Designing a minibinder against an RloB-like protein from Pseudomonas

Target sequence: MKKPIRRTNNTILIAVEGYTEEAFLRHLKQIYCGRDSFVSMTVKNAKGKGPDGIVAAIKSATRTGDYNLIGAVFDGDVPISVEVERWLKTNRVATFVSTPSIEATLLAVKACKPGRTTKECKDLLTATLSGDATDESFYGKHFPEAVIERGRMSASCLNDLIIFITRKS

Starting binder: MLSLKELIEKLMEAKESGTREAADEFFKLARENGYSSFENYVDEDNSLYLGAKDKDGKIVAKEKLEQ

Here is the predicted structure of the unmutated complex.
């Protein structure tokens, strides 16, 4: 057989703001980007430095790697400057916003009525689901594939994100 | 053309399946009826609604999901 199989892997970079998002994204990677897929997803954590930190994480990752698709996950309660917005558009970075924050998306996936503020959503998540949402094991326990597949159908941000990381090239 | 209430019935059937294939089939049906995505949200009356979004992300129809 010839060695020049010209199958290109779909290489995806996702930048996230903090540790909750990173853990959730790594869980999604385990579900959707497994060893039998031709998809390779890299998750970069901006470590709480906000939208500017997300841009910096993307710049750093793209200096040392090539990516077919680039996305970024934002909390809707954090404003994004015009400068950052322009940079993201110019660089074709797909954006995924959870409003007010990722905790609202997680509650919605569990068919729980979310709060109206980030604080309310965090309090509700803690009261409803045992464990630490910054640990990937939390998602293995509470968000198996079937739960994610049901929840994405009425959580448009999550659905868009899953479509993005499962795109076939 | 299906009404939003009829689409909600199809959505619940697809959710029971819990598979990517069922979700894809449902969204194909939804697009044929003018909706690109759906969002659970809490409205001013503190009730849970299902909002149906068009391709621009605007909620163009909604149904209350009480009980």
């Amino acid at each position: 057989m010839k060695k020049p199989i010209r199958r290109t892997n779909n290489t995806i970079l996702i930048a996230v703001e903090g540790y909750t998002e990173e853990a959730f994204l790594r869980h999604l990677k385990q579900i959707y980007c497994g060893r039998d897929s031709f998809v390779s997803m890299t998750v970069k954590n901006a470590k709480g430095k906000g939208p500017d930190g997300i841009v910096a994480a993307i710049k750093s990752a793209t200096r040392t790697g090539d990516y077919n698709l680039i996305g970024a996950v934002f909390d809707g309660d954090v404003p994004i400057s015009v400068e950052v917005e322009r940079w993201l558009k110019t660089n074709r970075v797909a954006t995924f916003v959870s409003t007010p924050s990722i905790e609202a998306t997680l509650l919605a996936v569990k068919a729980c009525k979310p709060g109206r503020t980030t604080k309310e959503c965090k309090d509700l998540l803690t009261a409803t689901l045992s464990g630490d949402a910054t640990d990937e094991s939390f998602y293995g326990k509470h968000f198996p594939e079937a739960v994610i597949e049901r929840g994405r159908m009425s959580a448009s941000c999550l659905n868009d994100l899953i479509i993005f990381i499962t795109r076939k090239s | 053309m299906l009404s939003l209430k009829e689409l909600i019935e199809k959505l619940m059937e697809a959710k029971e399946s819990g598979t990517r294939e069922a979700a894809d089939e449902f969204f194909k049906l939804a697009r044929e009826n003018g909706y690109s995505s759906f969002e659970n949200y809490v409205d001013e009356d503190n009730s849970l609604y299902l909002g149906a979004k068009d391709k621009d992300g605007k909620i163009v129809a909604k149904e209350k999901l009480e009980q």

All structures and outcomes here are computed predictions, and none has been checked by experiment.

1. The first variant makes three swaps in the starting binder: G18Q, F38Y and L48W. Loop residue G18 grazes target A146, E149 and R150, strand residue F38 grazes target M153 through S156, and L48, on the second strand, has no stable contact. The predicted effect is strongly negative, so the start remains the running best. No reliable bound structure emerges to show which swap is responsible.

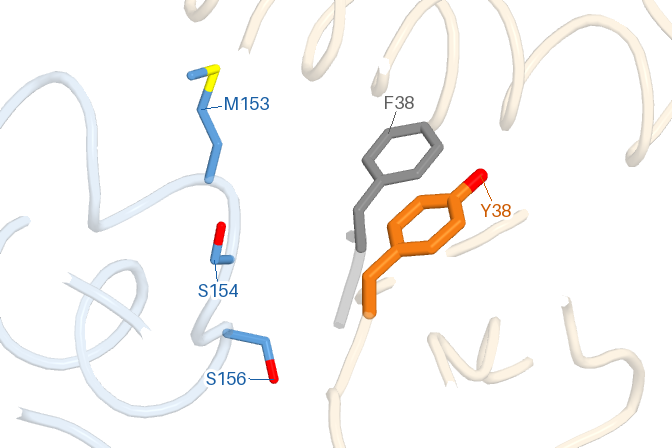
F38Y beside target M153, S154 and S156, with the old side chain gray, the new one orange and target residues blue. The close-ups each come from a single predicted structure, whose polar contacts are dashed; the discussion ignores those that don't recur across predictions.

2. Next come K15L and R20K. K15, on the binder's first helix, lies against target R150 and M153 and hydrogen-bonds to S154. R20, on the second helix, meets target Y32 and E149, near the like charge of R152. Computed binding goes down sharply, and both swaps are dropped. The binder's placement becomes uncertain, so keeping a positive charge at position 20 is evidently insufficient in this pair.

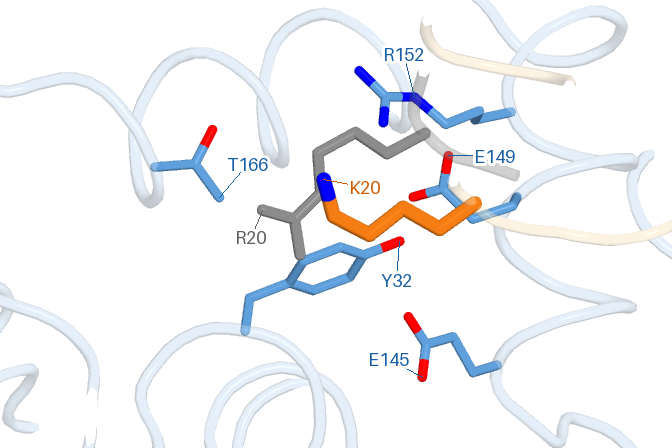
R20K near target Y32, E145, E149 and R152.

3. This variant combines L11M, K15E and F38S, whose original side chains all touch target M153, F38 only lightly. It is expected to hurt greatly and is discarded. There is no dependable model of its contacts. Glutamate may be a poor substitute for lysine's long hydrocarbon stem and hydrogen-bond donor, but the other swaps could also contribute.

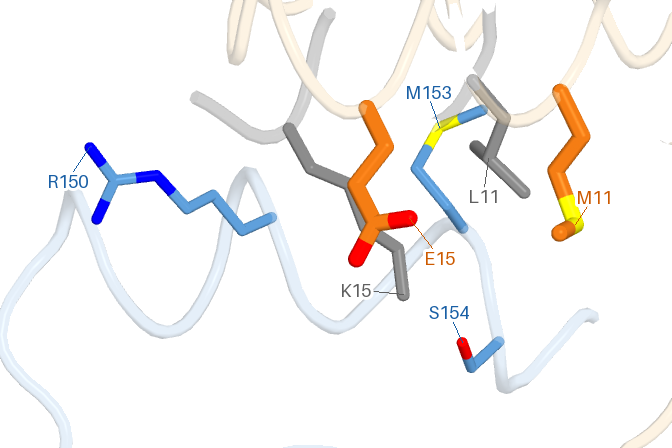
K15E and L11M beside target R150, M153 and S154.

4. R20L replaces the arginine beside target Y32 and E149, while E39F replaces a first-strand glutamate that hydrogen-bonds to the backbone and side chain of target S156. Predicted affinity decreases steeply, and the start stands. The complex cannot be modelled with confidence. Both swaps put hydrophobic groups next to polar partners, a plausible cost.

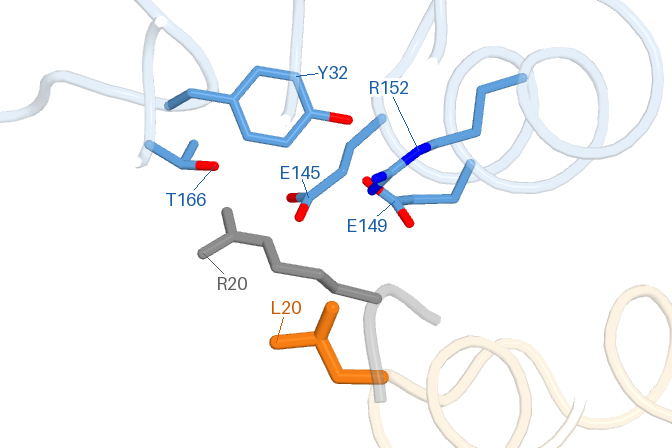
R20L overlaid on the earlier pose, near target Y32, E149 and R152.

5. R20L now comes with F27A and D43I. F27, on the second helix, contacts target M153 and N159, and strand residue D43 brushes target R116. The set is predicted to be very harmful and is left behind. With no trustworthy bound structure, the loss of a ring cannot be separated from the loss of either charge.

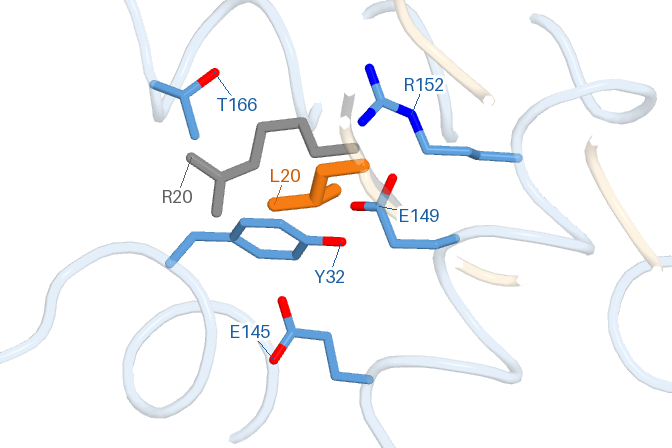
R20L superimposed on the earlier pose, with target Y32, E145 and E149.

6. A14L and K15A alter neighbors on the first helix that both touch target M153. The pair is predicted to be harmless but no improvement, so it is not adopted. L14 has no stable contact, and A15 retains only target R150. Binder A23 and K53 also lose contacts, while binder R20 gains a hydrogen bond to the backbone of target I31 and no longer sits near target R152. These shifts may offset one another.

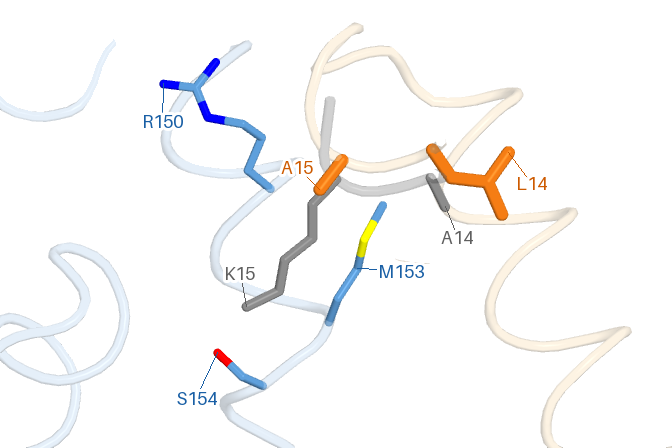
K15A and A14L beside target R150, M153 and S154.

7. K15L, T19N and R20I change the lysine facing target R150, M153 and S154, a loop threonine grazing target E149, and the arginine beside that same glutamate. Computed binding goes down, leaving the running best unchanged. The binder has no well-defined placement. Removing two charged side chains from this polar region may be the reason.

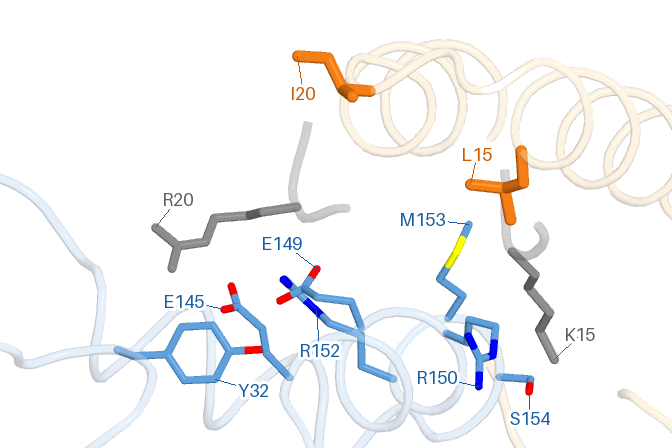
R20I and K15L overlaid on the earlier pose, near target Y32, E149, R150 and M153.

8. This variant pairs G18Q, at the glycine skimming target A146, E149 and R150, with L48W, at the leucine lacking a steady partner. Predicted affinity increases, and it becomes the running best. Q18 rests against target R150, and W48 spreads over target A108, A111, C112, K113 and P114. Binder N40 and L50 also gain contacts with target S154. The broad indole probably covers a surface that leucine cannot reach, although neither swap is tested alone.

Variant 1 differs from this one only by F38Y, which implicates tyrosine there. Its extra hydroxyl may be hard to accommodate.

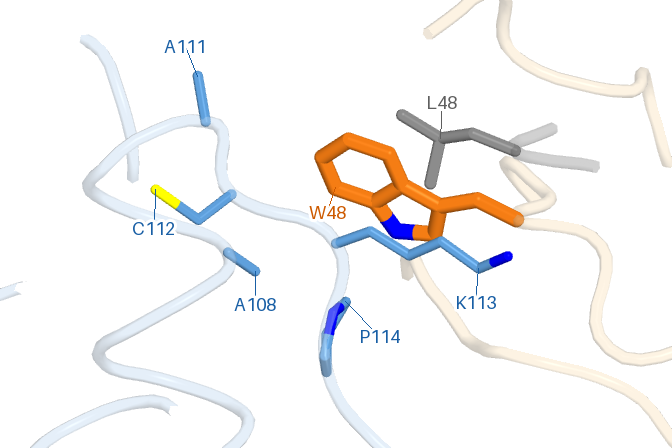
L48W with target A108, A111, C112, K113 and P114.

9. L11M, M12D and Q67E are added to that design. On the first helix, L11 touches target M153 and M12 has no stable contact, while terminal Q67 brushes target K113. The predicted effect is positive, and all three swaps carry forward. M11 keeps the contact with target M153, D12 stays off the interface, and E67 forms a salt bridge with target K113, though binder Q18 loses target R150. The new charge pair is a plausible contributor, but the credit belongs to the set.

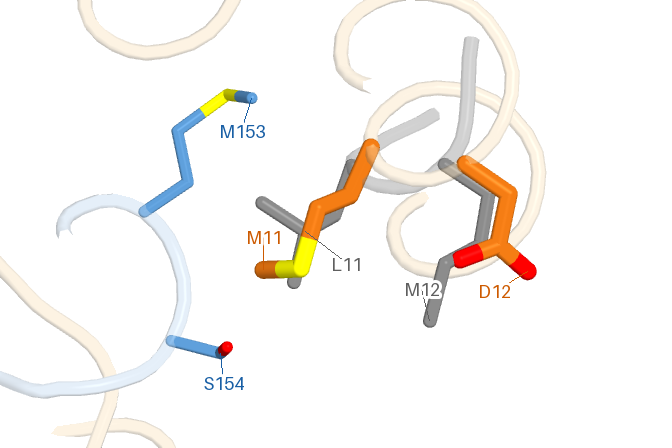
L11M and M12D with target M153 and S154.

10. K15Y alone replaces the lysine that contacts target R150, M153 and S154. It is expected to hurt, and lysine stays. Y15 touches only target R150. Alanine gives up the same contacts without a net penalty in variant 6, albeit alongside A14L, so the ring's bulk may matter as well as the missing hydrogen bond.

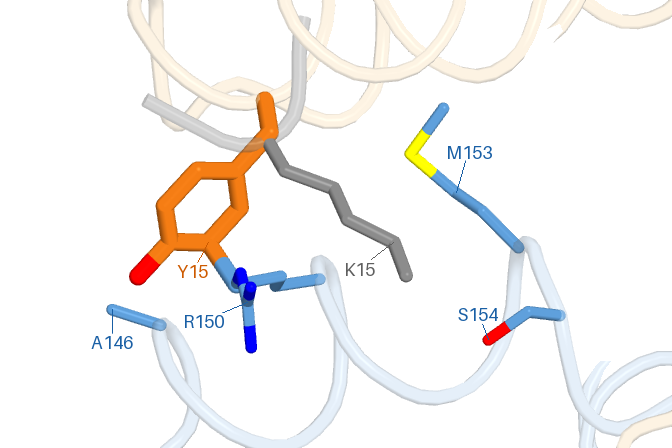
K15Y near target A146, R150, M153 and S154.

11. Here the swaps are R20I, S37R and W48L. R20 lies against target E149, strand residue S37 grazes target S156, and W48 covers target A111 through P114. Computed binding goes down a long way, and none is kept. No reliable complex is obtained. Uncovering the tryptophan's patch could be costly, as could either change in charge.

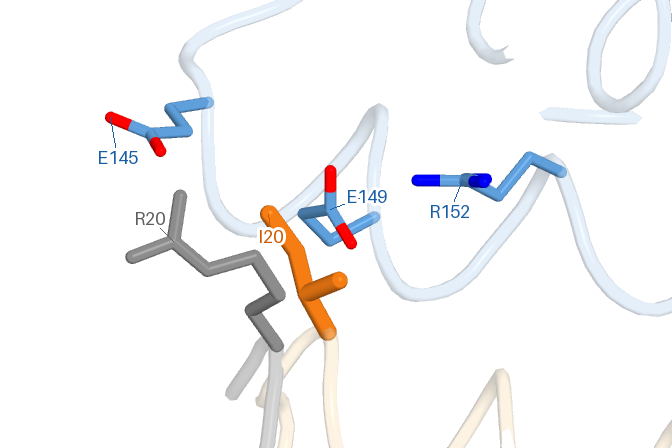
R20I beside target E145, E149 and R152.

12. K15N shortens the side chain reaching target R150, M153 and S154. Its partner F38I alters a residue whose backbone now hydrogen-bonds to the backbone of target A155 and S156. The pair is predicted to be highly harmful and is rejected. Its contacts are unresolved. Isoleucine can make the same backbone bonds, so any harm at position 38 probably involves side-chain shape.

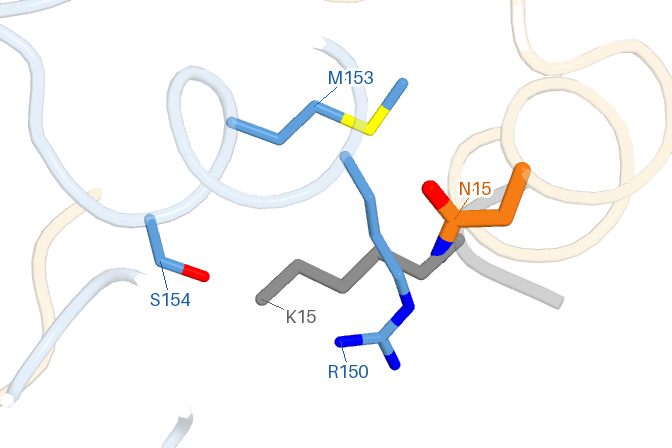
K15N with target R150, M153 and S154.

13. M11H and W48V change the methionine against target M153 and the tryptophan over target A111 through P114. Predicted affinity decreases greatly, so the running best holds. The binder cannot be placed reliably. A more polar histidine and a much smaller valine might each weaken hydrophobic packing.

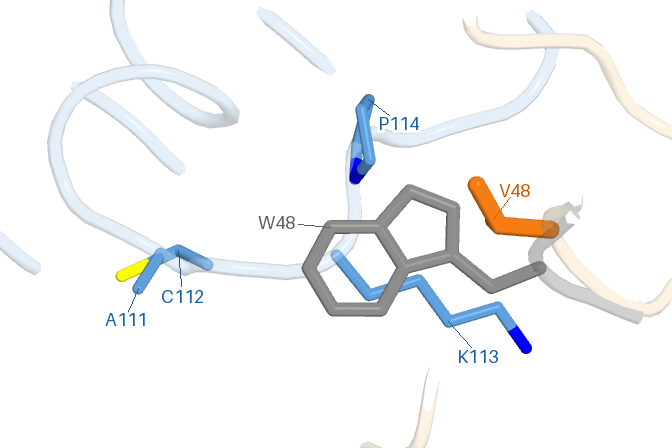
W48V overlaid on the earlier pose, with target A111, C112, K113 and P114.

14. K15I puts a branched hydrophobic residue in place of the lysine bonded to target S154. The predicted effect is negative, and the swap is dropped. I15 still touches target R150 and M153 but lacks the hydrogen bond. Binder R20, F27 and E67 lose packing contacts, while binder E66 gains a salt bridge with target K113. Like tyrosine, isoleucine may be too rigid and bulky for this site.

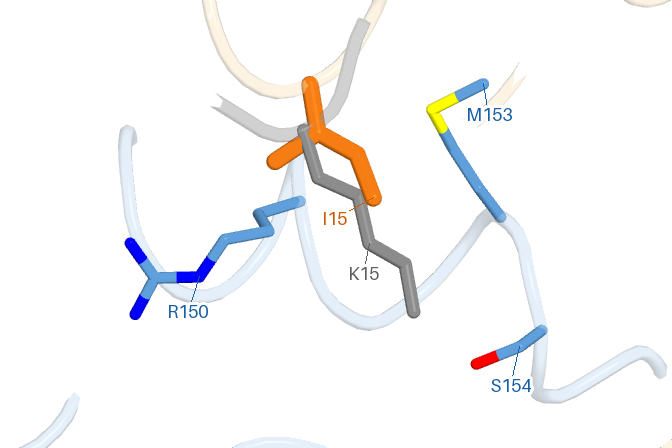
K15I beside target R150, M153 and S154.

15. E39H replaces the glutamate that hydrogen-bonds to the side chain of target S156 and the backbone of target S156 and C157. This single swap is expected to hurt severely, so glutamate remains. No credible bound arrangement is found. A carboxylate can accept several hydrogen bonds at once, a role that histidine, like phenylalanine in variant 4, probably cannot fill.

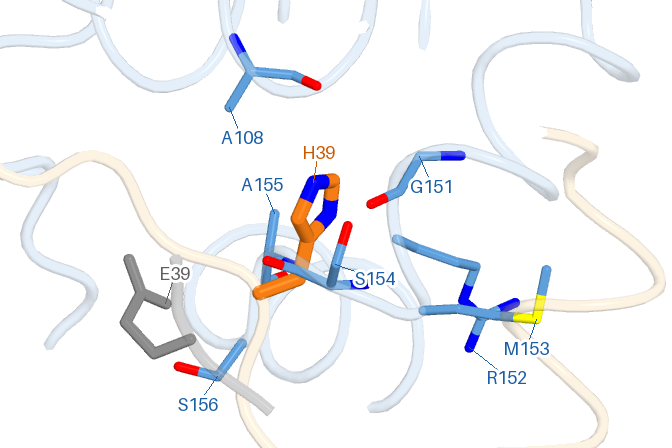
E39H overlaid on the earlier pose, near target S154, A155 and S156.

16. F27L trims the second-helix ring that touches target M153 and N159. Computed binding goes up, and the swap is kept. L27 retains only target M153, but binder D24 gains a salt bridge with target R152, and binder M11 and S37 gain contacts with target S154 and S156, respectively. A smaller residue that still packs may let its neighbors settle closer. Alanine, in variant 5, may trim too much, though other swaps cloud that comparison.

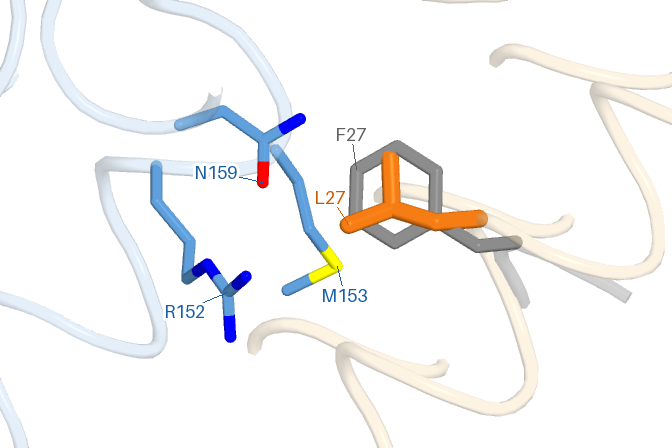
F27L with target R152, M153 and N159.

The best design overall is variant 16, carrying L11M, M12D, G18Q, F27L, L48W and Q67E. Its predicted binding is far better than the start's, and its interface is modelled with confidence.

Final binder: MLSLKELIEKMDEAKESQTREAADEFLKLARENGYSSFENYVDEDNSWYLGAKDKDGKIVAKEKLEE

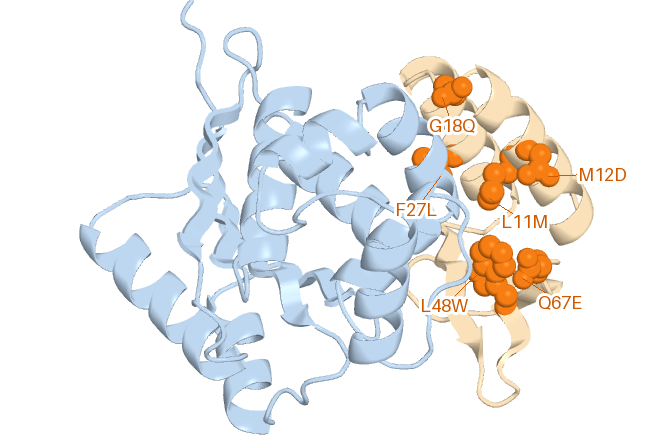
The final complex, with the target pale blue, the binder pale orange and side chains that differ from the start as orange spheres.

The predictions favor a binder that surrounds target M153 with hydrophobic side chains, here M11, A14, A23, F26 and L27, with leucine preferred to phenylalanine at 27. Beside them, flexible K15 reaches target S154 and fares better than tyrosine or isoleucine. Binder F38 and N40 pair their backbones with target S154 through S156, and E39 supplies a carboxylate for target S156. Tyrosine at 38 and histidine at 39 are the clearest swaps to avoid.

Evidence from combined swaps is less direct. It favors a large aromatic at binder position 48 over target A111 through P114, and arginine at 20, which ends up touching target Y32 and E149 and forming a salt bridge with E145. Every variant replacing that arginine is predicted to bind less well. Acidic residues near the target's positive charges may also help, as with binder D24 at target R152, although the bridge from binder E67 to target K113 is absent from the final model.